Reshaping a minibinder for an Entamoeba dispar BspA protein

The surface the binder covers is made mostly of loops, with exposed aromatic rings lying among polar and charged side chains. It belongs to a leucine-rich repeat protein of the BspA family from Entamoeba dispar, shown here as what may be a single domain. All structures and binding effects are computational predictions, with no experimental measurement behind them.

Target sequence: MTSITISSPITEIGQFCFYDCSSLTSINIPTSVSKIGIACFRGCLSLTSINIPPSISKIEGGCFSGCSSLKSINIPSSITKLGNGCFYGCTSLTSINIPSSITSFGKSCFYECGCEEEIKRNERIPIDCFK

Starting minibinder, 94 residues: MNFALSAILTNFSKSKSIEEVAKRFEKYFKSKEAAIEFLKKAKESVEAQQKFYNDDDVDAEEFKELDKKLDELVEDFRKYTNGKASNVTLEDLQ

Each trial alters the baseline, meaning the best design so far, and is compared with it.

Q: Binder Val58 makes a backbone hydrogen bond with target Lys107, and binder Val74 touches target Asp20. Would p.Val58Lys + p.Val74Ile be considered affinity-maturing?

A: No, predicted affinity stays flat and the baseline stands. Lys58 meets target Asn84 and forms a backbone hydrogen bond with Ser108, while Ile74 still touches Asp20. The contacts seem merely rearranged.

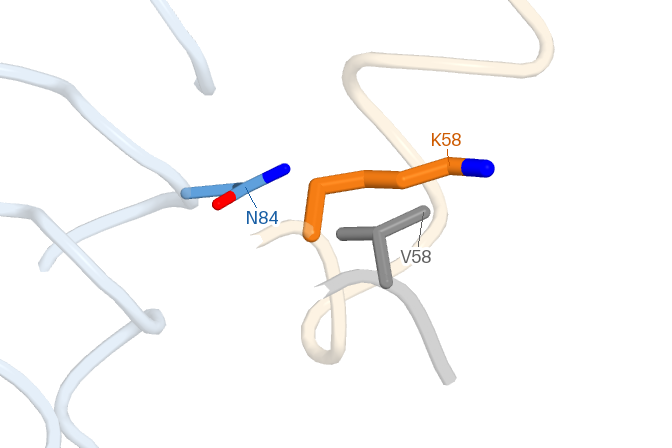
The p.Val58Lys site beside target Asn84, with the old side chain gray, the new one orange and target residues blue. Only one of the repeated predictions is pictured each time, with dashes for its possible hydrogen bonds; only those that persist from model to model count as bonds in the text.

Q: Binder Asp67 forms a salt bridge and a backbone hydrogen bond with target Arg42, and touches Tyr88. Does p.Asp67Leu make the binder stick better?

A: No, predicted binding is far worse. Leucine touches both target residues but loses those bonds, and the binder shifts position. Pairing with the positive arginine probably helps anchor the fourth helix.

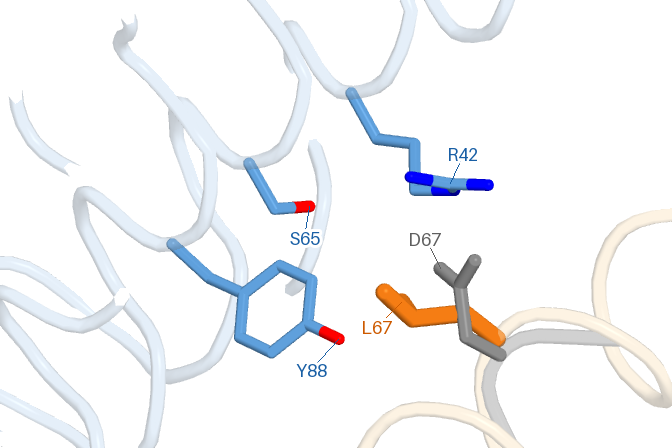
The p.Asp67Leu site with target Arg42, Ser65 and Tyr88.

Q: Binder Asp55 has a backbone hydrogen bond with target Asn84, and binder Ala60 rests against target Lys131. Is p.Asp55Leu + p.Ala60Asp expected to keep, gain or lose binding?

A: It is likely to lose binding. Leu55 finds no lasting contact, Asp60 hydrogen-bonds to target Tyr88, and the binder moves. Either substitution could be responsible.

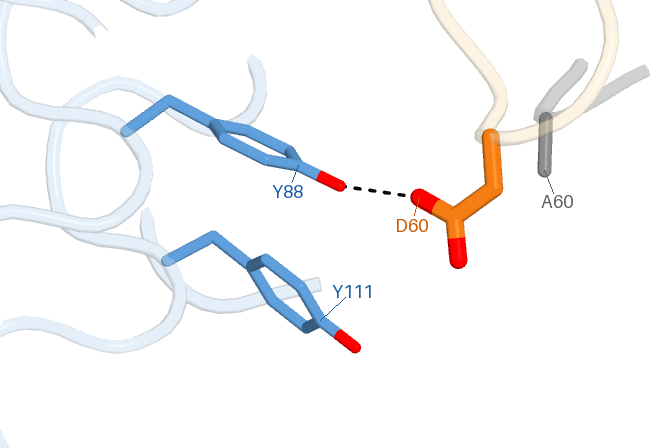
The p.Ala60Asp site with target Tyr88 and Tyr111.

Q: Binder Ser6 hydrogen-bonds to the backbone of target Cys17 and touches Phe18 and Tyr19. Binder Thr10 bonds to the backbone of target Gln15. Is p.Ser6Ala + p.Thr10Ser worth pursuing?

A: Not for binding, which is predicted to be about unchanged. Ser10 keeps its bond, while Ala6 retains only the aromatic contacts. The bond to Cys17 appears dispensable.

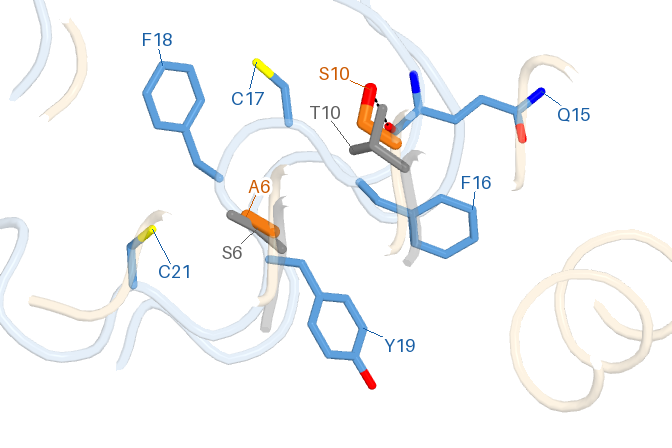
The p.Ser6Ala + p.Thr10Ser sites along target Gln15 to Tyr19.

Q: Binder Ser6, in the first helix, lies against target Cys17, Phe18 and Tyr19. Would p.Ser6Gly mature affinity?

A: Yes, predicted affinity improves, and this becomes the baseline. Glycine only grazes target Phe16, Cys17 and Tyr19, so added contacts do not explain the gain. Having no side chain may let the helix settle more comfortably against this loop.

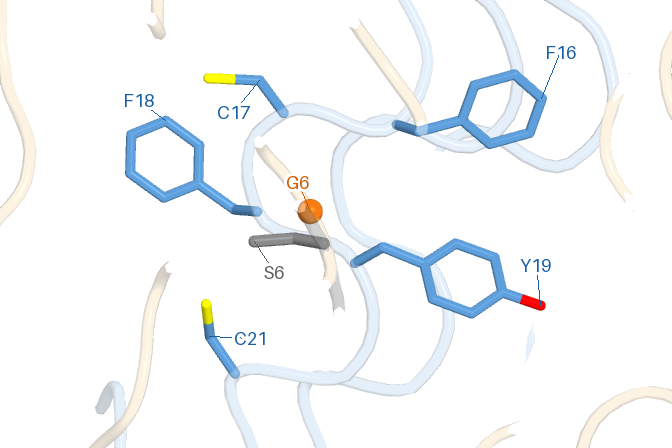
The p.Ser6Gly site facing target Phe16, Cys17, Phe18 and Tyr19.

Q: Binder Gln49, in the third helix, lies against target Phe16 and Tyr19 and hydrogen-bonds to the tyrosine. Does p.Gln49Lys improve binding?

A: No, modelled binding falls sharply. Lysine keeps Phe16 but loses Tyr19. Its charged tip is probably a poor replacement for a neutral amide beside these rings.

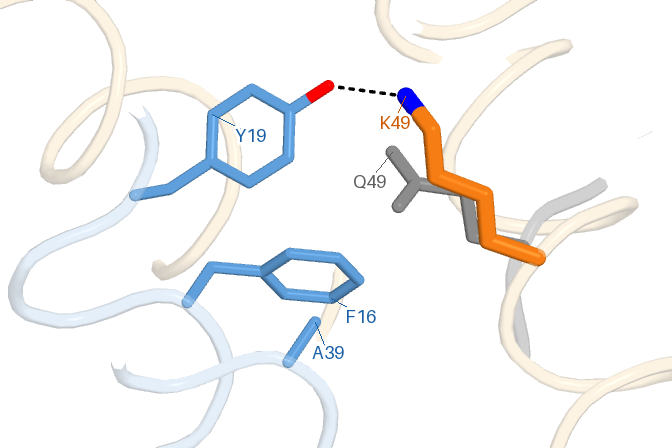
The p.Gln49Lys site with target Phe16, Tyr19 and Ala39.

Q: Binder Met1 touches target Thr2, Cys21, Ser23 and Leu24. Binder Tyr53 covers target Ile38, Ala39, Gly61 and Gly62, with a backbone hydrogen bond to Asn84. Should p.Met1Asn + p.Tyr53Val keep, gain or lose binding?

A: A large loss is predicted. Asn1 makes hydrogen bonds with Thr2 and the backbone of Ser23 and Leu24, while Val53 loses Ala39 and Gly62. Reduced nonpolar coverage at either site may outweigh the new bonds.

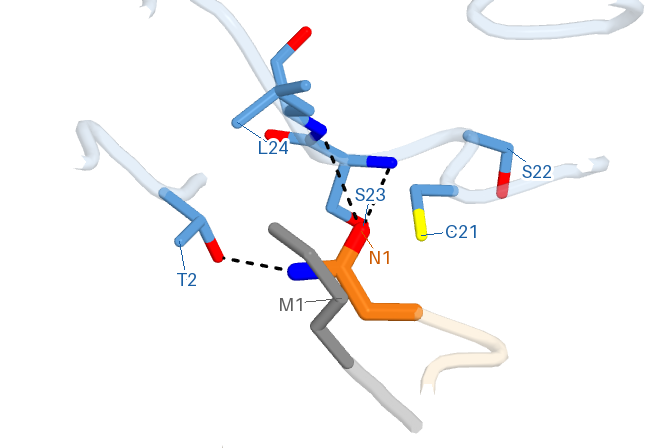
The p.Met1Asn site with target Thr2, Cys21, Ser23 and Leu24.

Q: Binder Val46 touches target Phe16, and binder Asp59 brushes target Ser108 and Lys131. Is p.Val46Tyr + p.Asp59Glu worth pursuing?

A: No, it is predicted to bind worse. Tyr46 still meets Phe16, Glu59 has no lasting partner, and binder Ser13 loses target Gln15 and Phe16. The larger ring may crowd this spot, though neither substitution is tested alone.

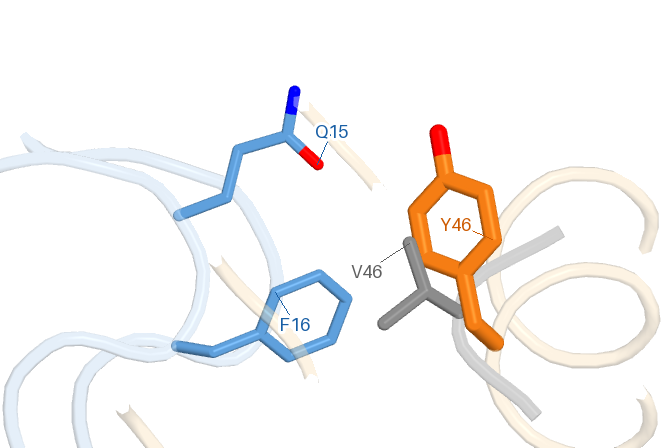
The p.Val46Tyr site with target Gln15 and Phe16.

Q: Binder Asp59 lies at the fringe, near target Ser108 and Lys131, and binder Leu70 contacts target Tyr19 and Arg42. Would p.Asp59Leu + p.Leu70Asn count as affinity-maturing?

A: No, computed affinity stays about level. Leu59 holds no stable contact and Asn70 only skims Tyr19 and Arg42, suggesting that neither position bears much load.

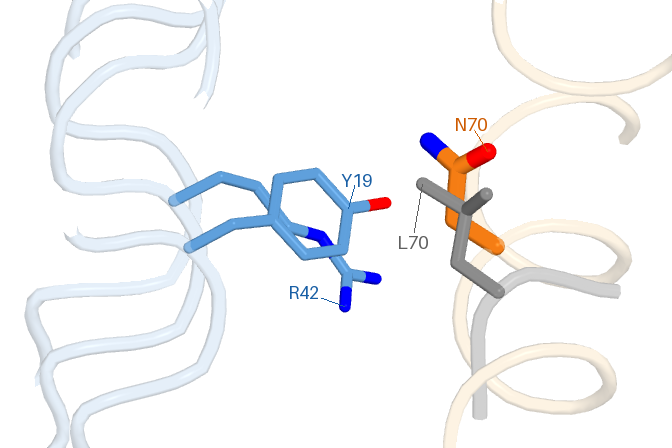
The p.Leu70Asn site with target Tyr19 and Arg42.

Q: Binder Met1 sits against target Thr2, Cys21, Ser23 and Leu24. Does p.Met1Ile make the binder stick better?

A: No, predicted binding stays roughly where it was. Isoleucine reaches the same residues, so another hydrophobic side chain apparently serves equally well.

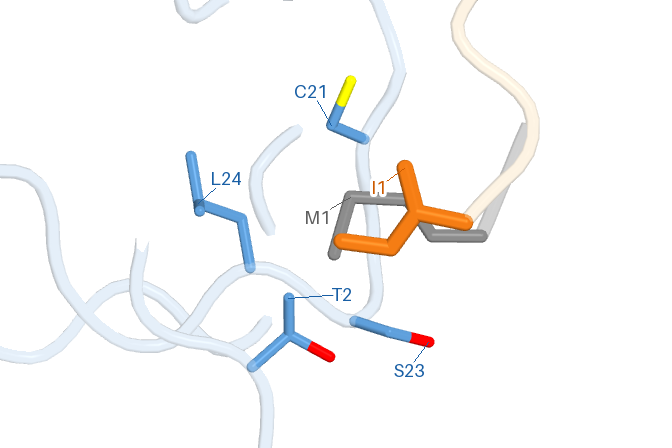
The p.Met1Ile site with target Thr2, Cys21, Ser23 and Leu24.

Q: Binder Val74, in the fourth helix, touches target Asp20. Is p.Val74Ala expected to keep, gain or lose binding?

A: It is likely to keep it. Alanine hardly reaches Asp20, and a nonpolar contact with that charged residue probably offers little anyway.

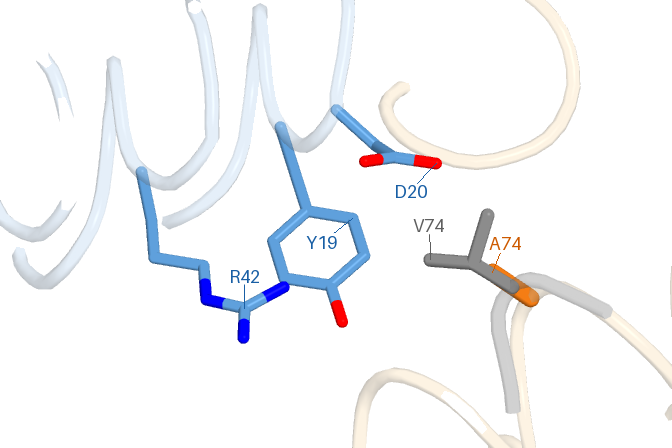
The p.Val74Ala site with target Tyr19, Asp20 and Arg42.

Q: Binder Thr10 hydrogen-bonds to the backbone of target Gln15, and binder Arg78 forms a salt bridge with target Asp20. Is p.Thr10Asn + p.Arg78His worth pursuing?

A: Yes, it is predicted to bind better, and both substitutions join Gly6 in the baseline. Asn10 keeps the bond and also touches target Cys17, while His78 has no lasting target contact. A closer fit at position 10 is plausible, but the credit cannot be divided.

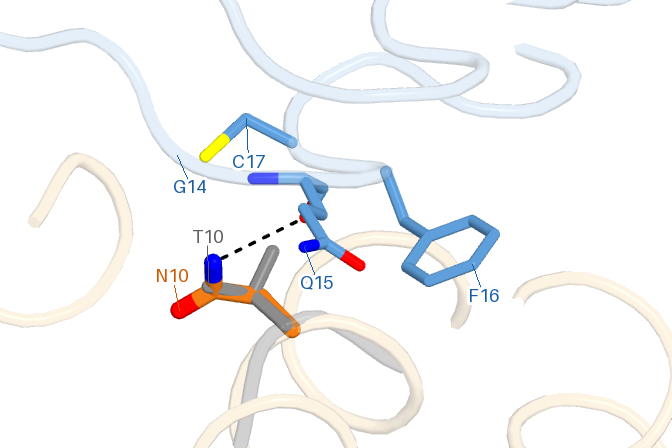
The p.Thr10Asn site with target Gly14, Gln15, Phe16 and Cys17.

Q: Binder Gln49 touches target Phe16 and hydrogen-bonds to Tyr19. Would p.Gln49Asp mature affinity?

A: No, predicted affinity erodes badly. Aspartate retains only Phe16. It is probably too short for Tyr19, and its charge may be costly to bury beside the rings.

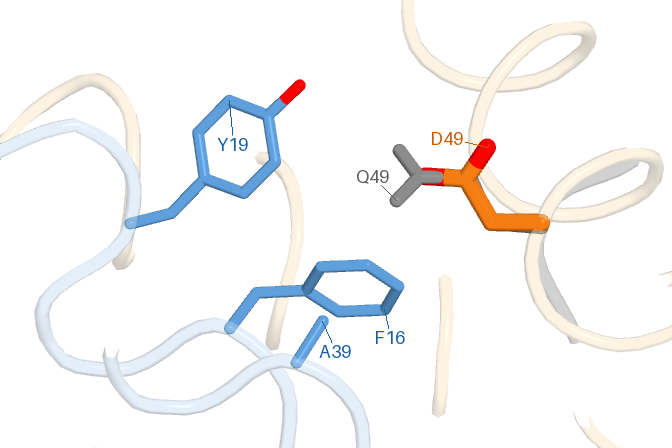
The p.Gln49Asp site with target Phe16, Tyr19 and Ala39.

Q: Binder Tyr53 covers target Ile38, Gly61 and Gly62 and has a backbone hydrogen bond with Asn84. Does p.Tyr53Ser improve binding?

A: No, modelled binding is worse. Serine touches only Ile38. The glycines likely leave a flat patch that a broad ring can cover and a smaller side chain cannot, which also fits the earlier valine.

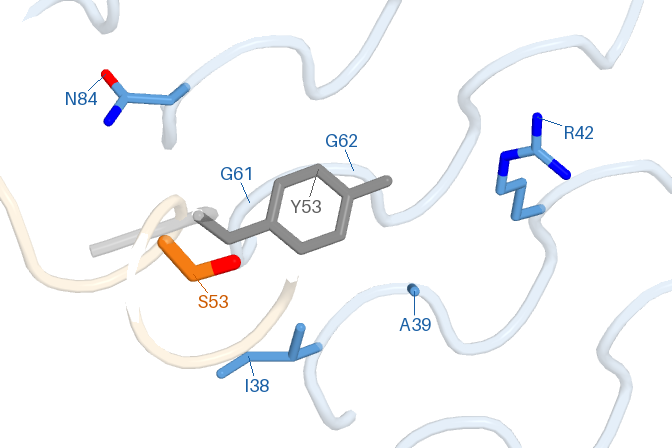
The p.Tyr53Ser site with target Ile38, Gly61, Gly62 and Asn84.

Q: Binder Leu9 nestles against target Phe16 and Tyr19. Should p.Leu9Asp keep, gain or lose binding?

A: It is predicted to lose a great deal. Aspartate hydrogen-bonds to target Gln15 and still touches Phe16, but gives up Tyr19. The new bond probably cannot repay putting a charge into a hydrophobic contact.

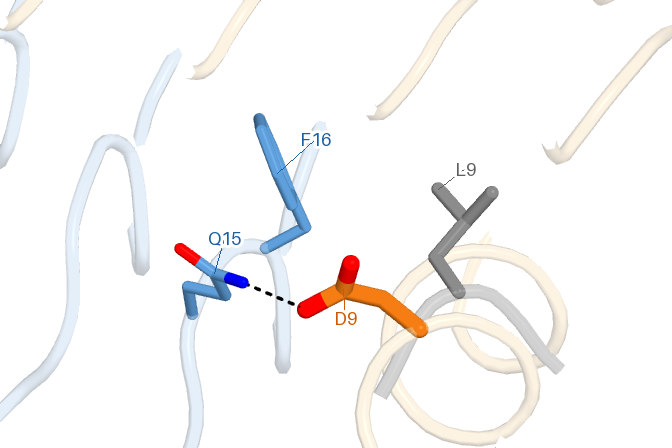
The p.Leu9Asp site with target Gln15 and Phe16.

Q: Binder Gln49 spans target Phe16 and Tyr19, and binder Asp56 has a backbone hydrogen bond with target Lys107. Is p.Gln49Asn + p.Asp56Asn worth pursuing?

A: No, it is expected to bind far worse. Asn56 keeps its bond, but Asn49 loses Tyr19, just as lysine and aspartate do. Glutamine's length thus seems to matter along with its amide, although position 56 may contribute.

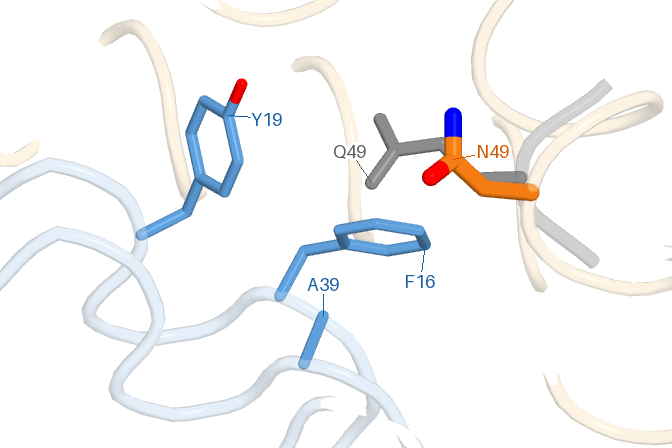
The p.Gln49Asn site with target Phe16, Tyr19 and Ala39.

Q: Binder Gly6 lightly touches target Phe16, Cys17 and Tyr19. Would p.Gly6Ser be affinity-maturing?

A: No, it erodes predicted affinity. Serine regains its hydrogen bond to the Cys17 backbone and its contacts with Phe18 and Tyr19, but binder Leu5, Val88 and Leu93 lose target contacts. Even a small side chain may disturb how the binder sits here.

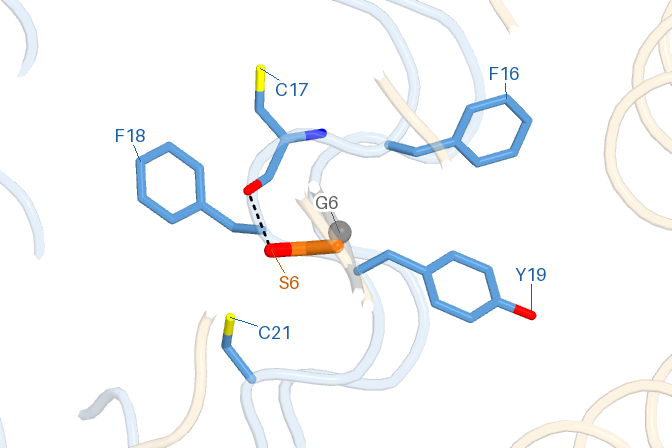
The p.Gly6Ser site facing target Phe16, Cys17, Phe18 and Tyr19.

The best design overall carries p.Ser6Gly + p.Thr10Asn + p.Arg78His. It is predicted to bind far better than the starting design, with a confidently modelled interface.

Final sequence: MNFALGAILNNFSKSKSIEEVAKRFEKYFKSKEAAIEFLKKAKESVEAQQKFYNDDDVDAEEFKELDKKLDELVEDFHKYTNGKASNVTLEDLQ

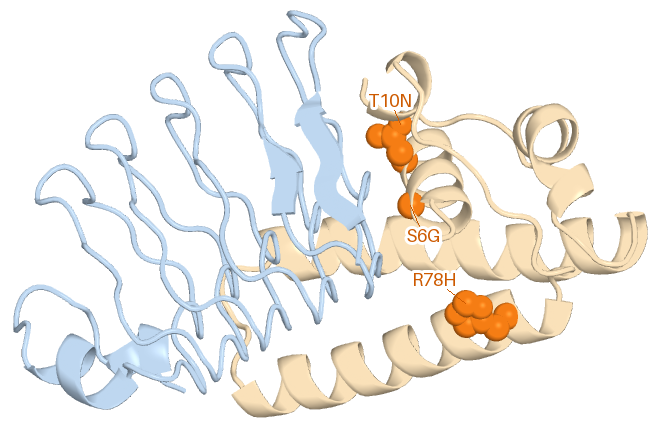
The whole final complex, with the target pale blue, the binder pale orange and side chains that differ from the start as orange spheres.

The predictions favor a binder built around target Phe16 and Tyr19, met by hydrophobic Leu9 and the long, neutral amide of Gln49. Nearby, they favor glycine at binder position 6 and Asn10 against the target backbone, the latter tested only together with His78. Further along, they favor an aromatic ring at binder position 53 over target Ile38, Gly61 and Gly62, and acidic Asp67 opposite target Arg42. Binder Phe63 also lies against target Tyr88, but its importance is untested.

Binder positions 58, 59, 70 and 74 look more tolerant, and position 1 accepts methionine or isoleucine. The predictions argue against charges at binder positions 9 and 49, shortening 49 or 53, and removing the acid at 67. On this surface, an extra hydrogen bond appears to be a poor trade for a good fit.